Student: The target is the IrrE N-terminal-like domain-containing protein from Streptosporangiales.

Target sequence: MTLSAVPRALGTRLAAHLDGGLVIGVGAVPDLPGFETLRGVALPVQEGGWEHSAGIYDPGRHRIGVGSVPSPSISVMGHELGHAMDHLEDMPSRGAFWSHLHDLRAAHLAPPFRQDVAELYAEAFACVLTRRARRLIALFGDEDAAQRAYLWFSGRYGIG

Starting binder: MSEKSKEIVEEYKKKIENGEKVNVAFILKGGRVFVYLSPPGGELHVLEIPKETFISLSKVVAKYKAPELKEPFEIRDEFLN

Structure prediction before any mutation:
Amino acid sequence: MTLSAVPRALGTRLAAHLDGGLVIGVGAVPDLPGFETLRGVALPVQEGGWEHSAGIYDPGRHRIGVGSVPSPSISVMGHELGHAMDHLEDMPSRGAFWSHLHDLRAAHLAPPFRQDVAELYAEAFACVLTRRARRLIALFGDEDAAQRAYLWFSGRYGIG
Amino acid sequence: MSEKSKEIVEEYKKKIENGEKVNVAFILKGGRVFVYLSPPGGELHVLEIPKETFISLSKVVAKYKAPELKEPFEIRDEFLN
Repeated sequence: MTLSAVPRALGTRLAAHLDGGLVIGVGAVPDLPGFETLRGVALPVQEGGWEHSAGIYDPGRHRIGVGSVPSPSISVMGHELGHAMDHLEDMPSRGAFWSHLHDLRAAHLAPPFRQDVAELYAEAFACVLTRRARRLIALFGDEDAAQRAYLWFSGRYGIG
Repeated sequence: MSEKSKEIVEEYKKKIENGEKVNVAFILKGGRVFVYLSPPGGELHVLEIPKETFISLSKVVAKYKAPELKEPFEIRDEFLN
């Protein structure tokens, strides 16, 4: 399971960072307690805005919401934990390694990942955490790029 | 957990298993677990529940109300302590 796949040391850091809590429930993001104000709010890439979104990381409150509506992500919880980890680590997704990897693959990435390197980071984190090598390769459309991402995450966080 | 809270949890387990529409969400915060339970447009119950109750209730919710969820909920010590 996604939370159980987190190594103990990483889990301790994430739990301490996520002092706003983990909210898990039935519905889309605006159906979750504490996220109701997102109802009717648009998202740049996703049609229907938050009403069709299964997850959110709120950096202002250090809080994750996970609903039950369908999502293309390998793991909604893993993806949002990826955002939390990125924030906790002062945005390595915008650092030299991830910026370069994103530049290399940008023309081949699906729109959410092309438009926002933090989305690519979060989904790659989810793929590595859940040990979905084929999904990681598919995400980049390239085995070498996927291996670079895997080695970065496994070397830095011990996941995979 | 109080006897009243136990009765509400059991009532809602039955409602969920019987296909009744209910609102349900869990909040894991500060090592504590809370559940929000209500009928549509009805009175909201907010209950603090022990880990064992979260495990059992979340499995019922996943099975009957959130079939698209691919992973069962699982509590880690880091998120409860």

Tutor: All the structures and binding outcomes here are computational estimates, and none has been measured.

Student: How does the binder fare with A66P and L69Y together?

Tutor: The variant scores far below the starting design, which remains the running best. In a binder loop, Ala66 grazes target Ser68, whereas proline holds no consistent contact. In helix 3, Tyr69 rests against that same serine, as leucine does. These small differences hardly explain so large a drop, and neither mutation can be blamed separately.

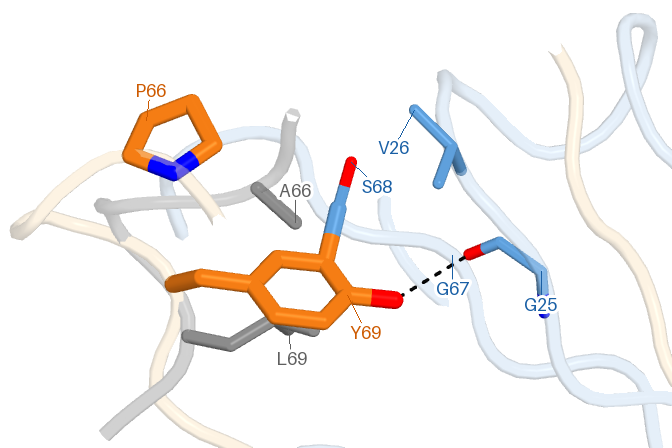
A66P and L69Y with target Gly25, Val26, Gly67 and Ser68, showing old side chains in gray, new ones in orange and target residues in blue. These views use one predicted model apiece and draw its polar contacts as dashes; some don't hold up in repeat predictions, and the text doesn't count them.

Student: What about I27L, in strand 1?

Tutor: It is predicted to stabilize the complex and becomes the running best. Isoleucine leans on target Val23, while leucine spreads light contacts over target Gly20, Gly21, Leu22, Val23 and Arg63. Moving the side chain's branch away from the backbone may suit this glycine-containing stretch. The gain comes even though binder Lys29 now lies near the similarly charged target Arg63.

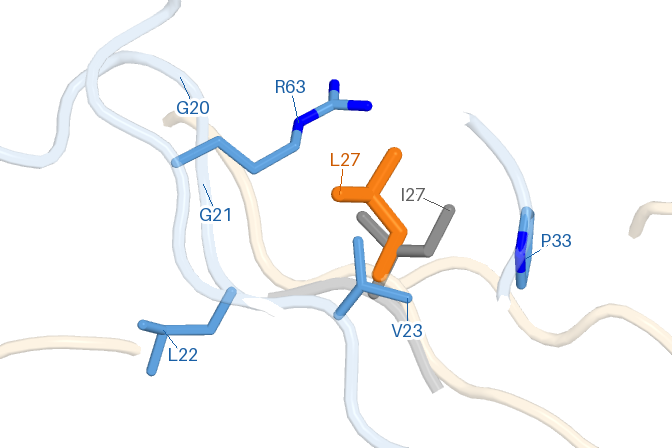
I27L with target Gly20, Gly21, Leu22, Val23 and Arg63.

Student: With Leu27 in place, what do A25I and L28M do?

Tutor: They are predicted to be strongly deleterious and are dropped. In the running best, binder Ala25 sits against target Pro33, and binder Leu28 shares a backbone hydrogen bond with target Leu22. The variant cannot be placed reliably on the target, so its contacts are unknown. Isoleucine may be too bulky beside Pro33, but the methionine could also contribute.

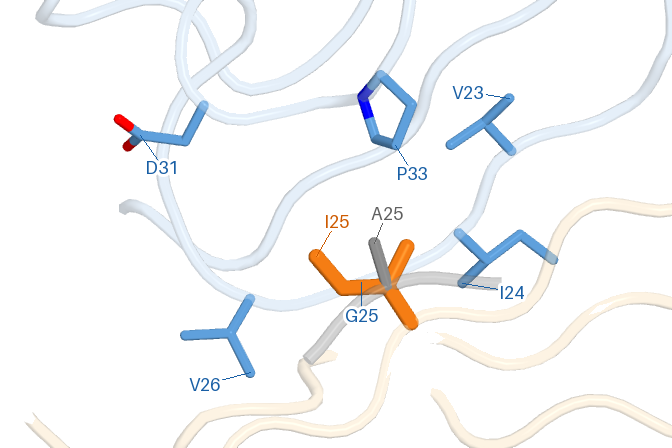
A25I with target Val23, Ile24, Gly25, Val26 and Pro33.

Student: And Y36P combined with F73T?

Tutor: That pair scores far below the running best. It replaces two binder aromatics: Tyr36 in strand 2, which lies against target Pro33, and Phe73 in helix 3, which meets target Ile24. No trustworthy bound arrangement emerges. Proline lacks the backbone NH used in strand pairing and may disturb the binder's sheet, although this variant does not isolate it.

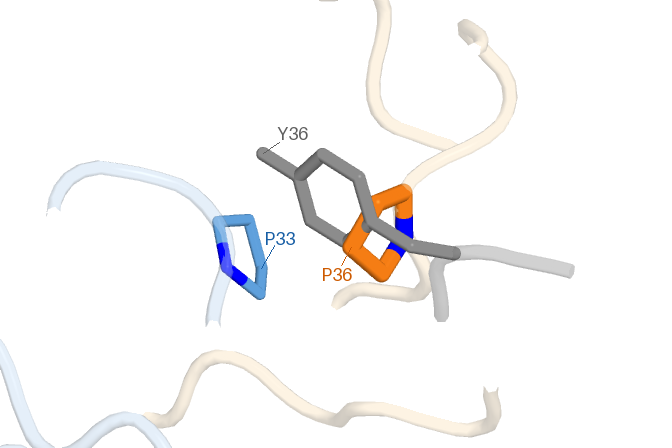
Y36P with target Pro33.

Student: What happens with F26V and E74W?

Tutor: Together they are predicted to destabilize the complex greatly. Binder position 26, in strand 1, keeps its backbone hydrogen bond to target Ile24. In helix 3, Glu74 contacts target Met1, whereas tryptophan only skims target Ile24. Binder Leu28 and Phe73 gain packing, but binder Val24 loses its packing against target Val26, and binder Glu71 its hydrogen bond to target Thr2. Either mutation could be responsible.

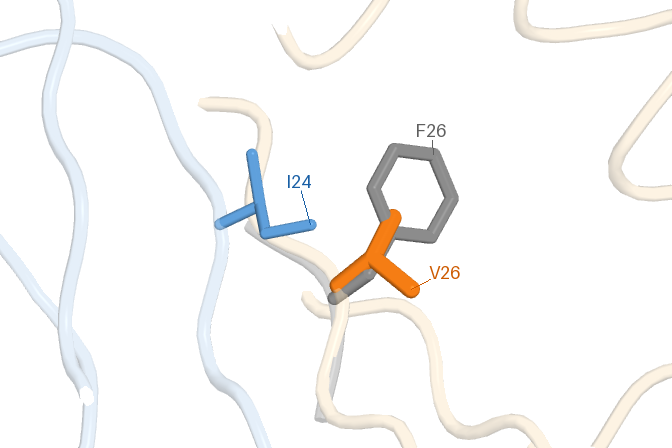
F26V with target Ile24.

Student: How about F26Y alone?

Tutor: It scores below the running best, so phenylalanine stays. The backbone hydrogen bond to target Ile24 survives, but binder Val24 again loses its packing against target Val26. Tyrosine adds only a hydroxyl, which suggests that this site prefers a wholly nonpolar ring.

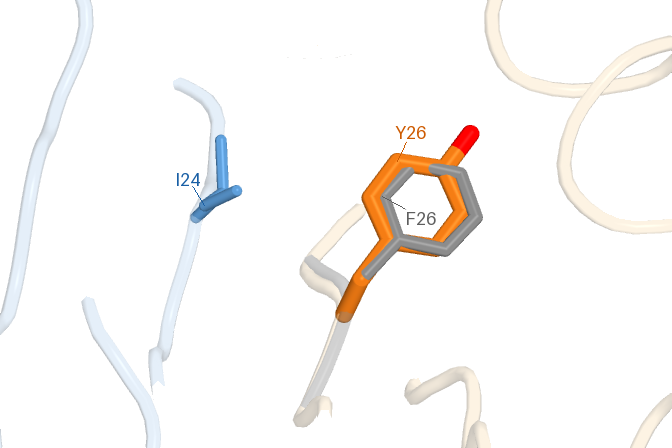
F26Y with target Ile24.

Student: What does K29P do?

Tutor: The prediction is strongly deleterious. Binder Lys29, in strand 1, lies against target Gly20 and Gly21, and with proline there the binder has no dependable placement. Any relief from removing a positive charge near target Arg63 seems outweighed, perhaps because proline distorts the strand that pairs with the target.

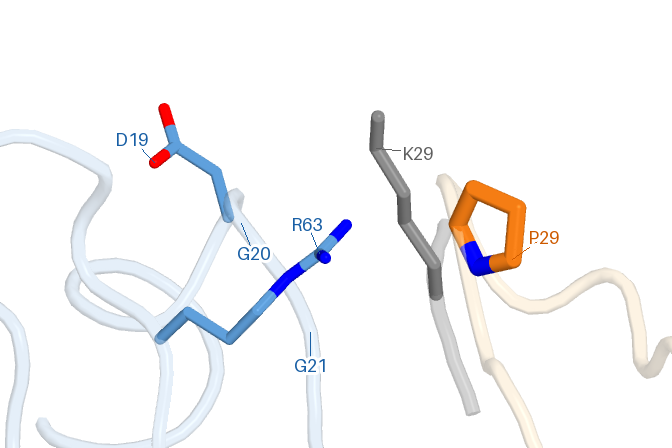
K29P, laid onto the earlier design's pose, with target Asp19, Gly20, Gly21 and Arg63.

Student: And F73S with D77Y, both in helix 3?

Tutor: The pair is predicted to be neutral and is not kept. Serine gives up the contact of binder Phe73 with target Ile24, and binder position 77 has no lasting contact either way. Binder Glu71 also loses its hydrogen bond to target Thr2, and binder Glu74 its contact with target Met1. These interactions seem dispensable, which casts suspicion on Y36P in the earlier pair without proving it.

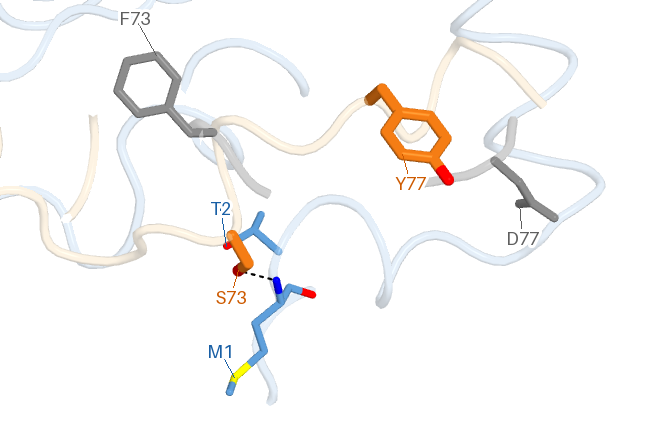
F73S and D77Y with target Met1 and Thr2, the old binder laid onto the new pose.

Student: What comes of K65I and I75M?

Tutor: This variant scores far above the running best and takes its place. In helix 2, Lys65 only brushes target Val26, while isoleucine settles against it. In helix 3, Ile75 makes glancing contact with target Leu3, Leu22 and Ile24, while methionine nestles against target Leu3 and Met77. Binder Leu69 also gains packing against target Val26, though binder Val24 loses it, and binder Glu71 and Glu74 lose the same interactions as in the previous variant.

A nonpolar isoleucine plausibly suits a valine better than lysine does, and flexible methionine may reach hydrophobic surface that a shorter, branched side chain cannot. The credit belongs to the pair.

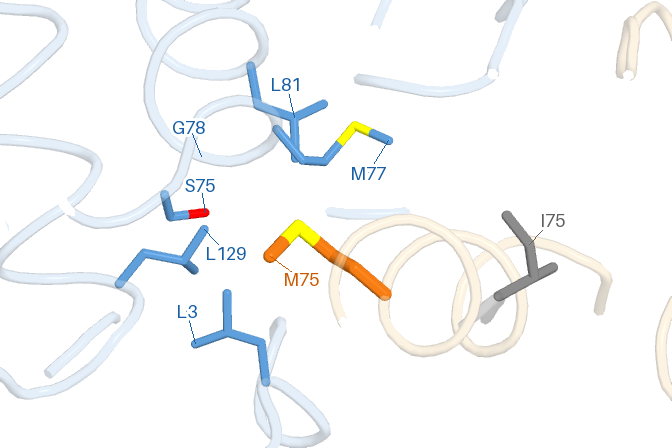
I75M with target Leu3, Met77, Gly78 and Leu81, the old binder laid onto the new pose.

Student: On that background, what about E78Q?

Tutor: It scores about level with the running best, so glutamate stays. Binder Glu78, in helix 3, just reaches target Leu3, and glutamine sits more firmly against it. Binder Leu80 also picks up target Ala15 and Leu22. The charge appears unimportant here, and extra contacts need not improve predicted binding.

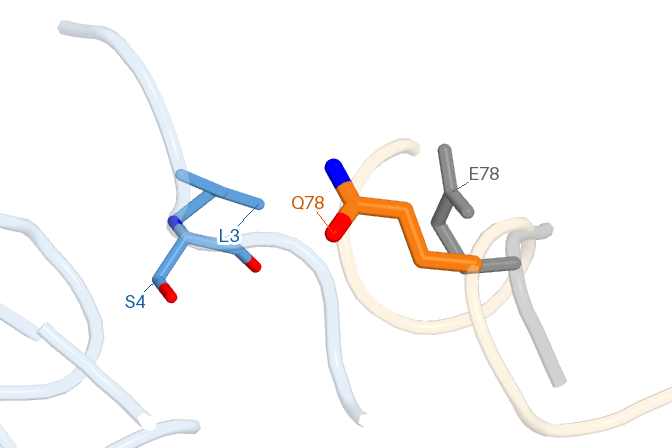
E78Q with target Leu3 and Ser4.

Student: What is the outcome of F26G?

Tutor: It is predicted to destabilize the complex severely. The backbone hydrogen bond to target Ile24 persists, while binder Glu71 loses one to target Ser75. Valine, tyrosine and glycine all preserve the backbone bond, so it cannot explain their results. Phenylalanine may instead support the binder's own packing in a way that none of them reproduces.

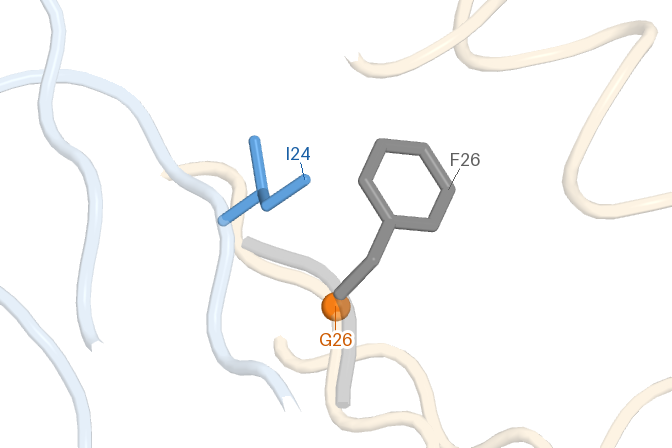
F26G with target Ile24.

Student: And V24W, in strand 1?

Tutor: That variant falls far below the running best. Like valine, tryptophan makes a backbone hydrogen bond with target Val26, and it adds packing against that residue. Binder Leu69, however, loses its own contact with target Val26. The large ring may be crowding helix 3 away.

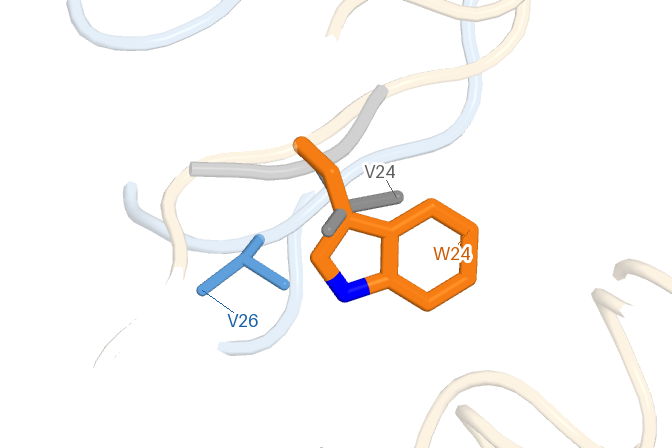
V24W with target Val26.

Student: How does V24Y compare?

Tutor: It too is predicted to be strongly deleterious relative to the running best. Tyrosine keeps the backbone bond and presses against target Val26. Binder Leu69 loses target Ile24 and Val26, and binder Pro72 loses target Val66. New contacts from binder Glu71 to target Thr2 and binder Arg76 to target Leu3 apparently do not compensate. Both aromatics seem to gain local packing at the expense of Leu69.

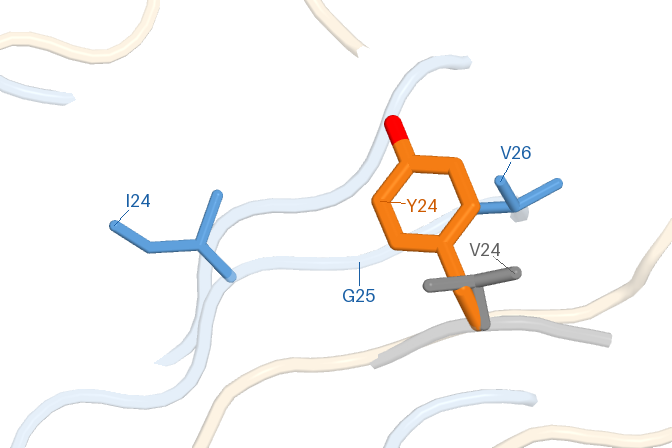
V24Y with target Ile24, Gly25 and Val26.

Student: What about A66G, in the loop?

Tutor: It scores below the running best. Binder Ala66 lightly touches target Val26 and Ser68, whereas glycine makes no persistent contact. Binder Leu69 loses target Ile24, although binder Glu71 regains its hydrogen bond to target Thr2. Alanine may give the loop a shape that positions helix 3, which would fit the poor results with both flexible glycine and the earlier pair containing rigid proline.

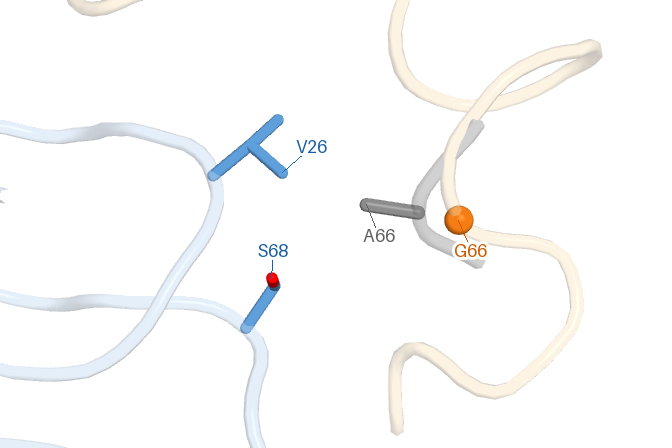
A66G with target Val26 and Ser68.

Student: And L28R together with R76V?

Tutor: Their predicted effect is neutral, and the running best stands. In strand 1, Arg28 keeps the backbone hydrogen bond that leucine makes with target Leu22. In helix 3, Arg76 has no stable target contact, while valine meets target Ile24, and binder Leu80 gains target Leu14. Binder position 28 may contribute mainly through its backbone, though the two mutations could also offset each other.

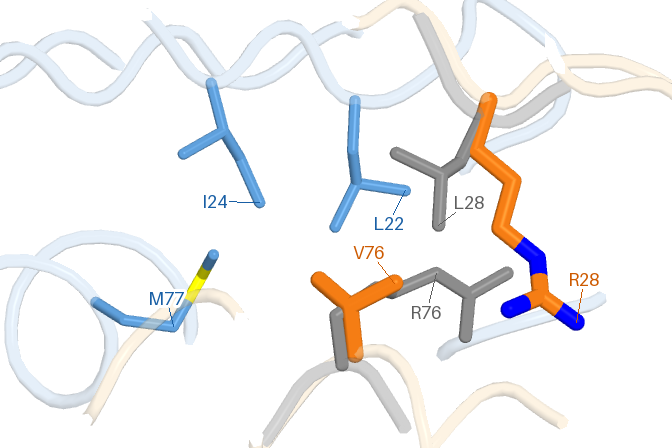
L28R and R76V with target Leu22, Ile24 and Met77.

Student: Which design is best overall?

Tutor: The one carrying I27L, K65I and I75M. It scores far above the starting design, and its interface is predicted with confidence.

Final binder: MSEKSKEIVEEYKKKIENGEKVNVAFLLKGGRVFVYLSPPGGELHVLEIPKETFISLSKVVAKYIAPELKEPFEMRDEFLN

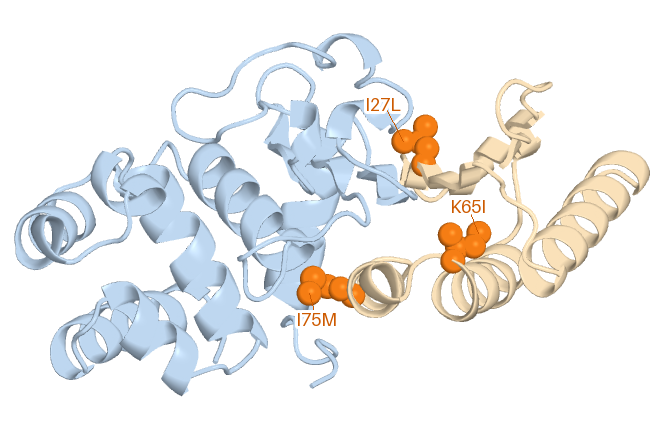
The final complex, with the target in pale blue, the binder in pale orange and side chains that differ from the start as orange spheres.

Student: So what does this target want from a binder?

Tutor: The predictions favor a paired strand with hydrophobic packing alongside it. Binder Val24, Phe26 and Leu28 form backbone hydrogen bonds with target Val26, Ile24 and Leu22, respectively. Side chains matter even when those bonds survive: the binder does better with compact valine than a large aromatic at 24, with phenylalanine at 26, and with leucine than isoleucine at 27. Binder Ala25 and Tyr36 meet target Pro33 and seem worth keeping, though the evidence comes only from paired mutations.

Beside the strand, the favored design places nonpolar binder Ile65 and Leu69 on target Val26, and binder Met75 against target Leu3 and Met77, with alanine at loop position 66. Binder Pro72 and Phe79 extend this surface to target Val66 and Leu81, while binder positions 73, 76, 77 and 78 look more tolerant.

The predictions argue against proline in the binder's strands, glycine at its positions 26 and 66, and added bulk that gains one contact while displacing binder Leu69 from the target.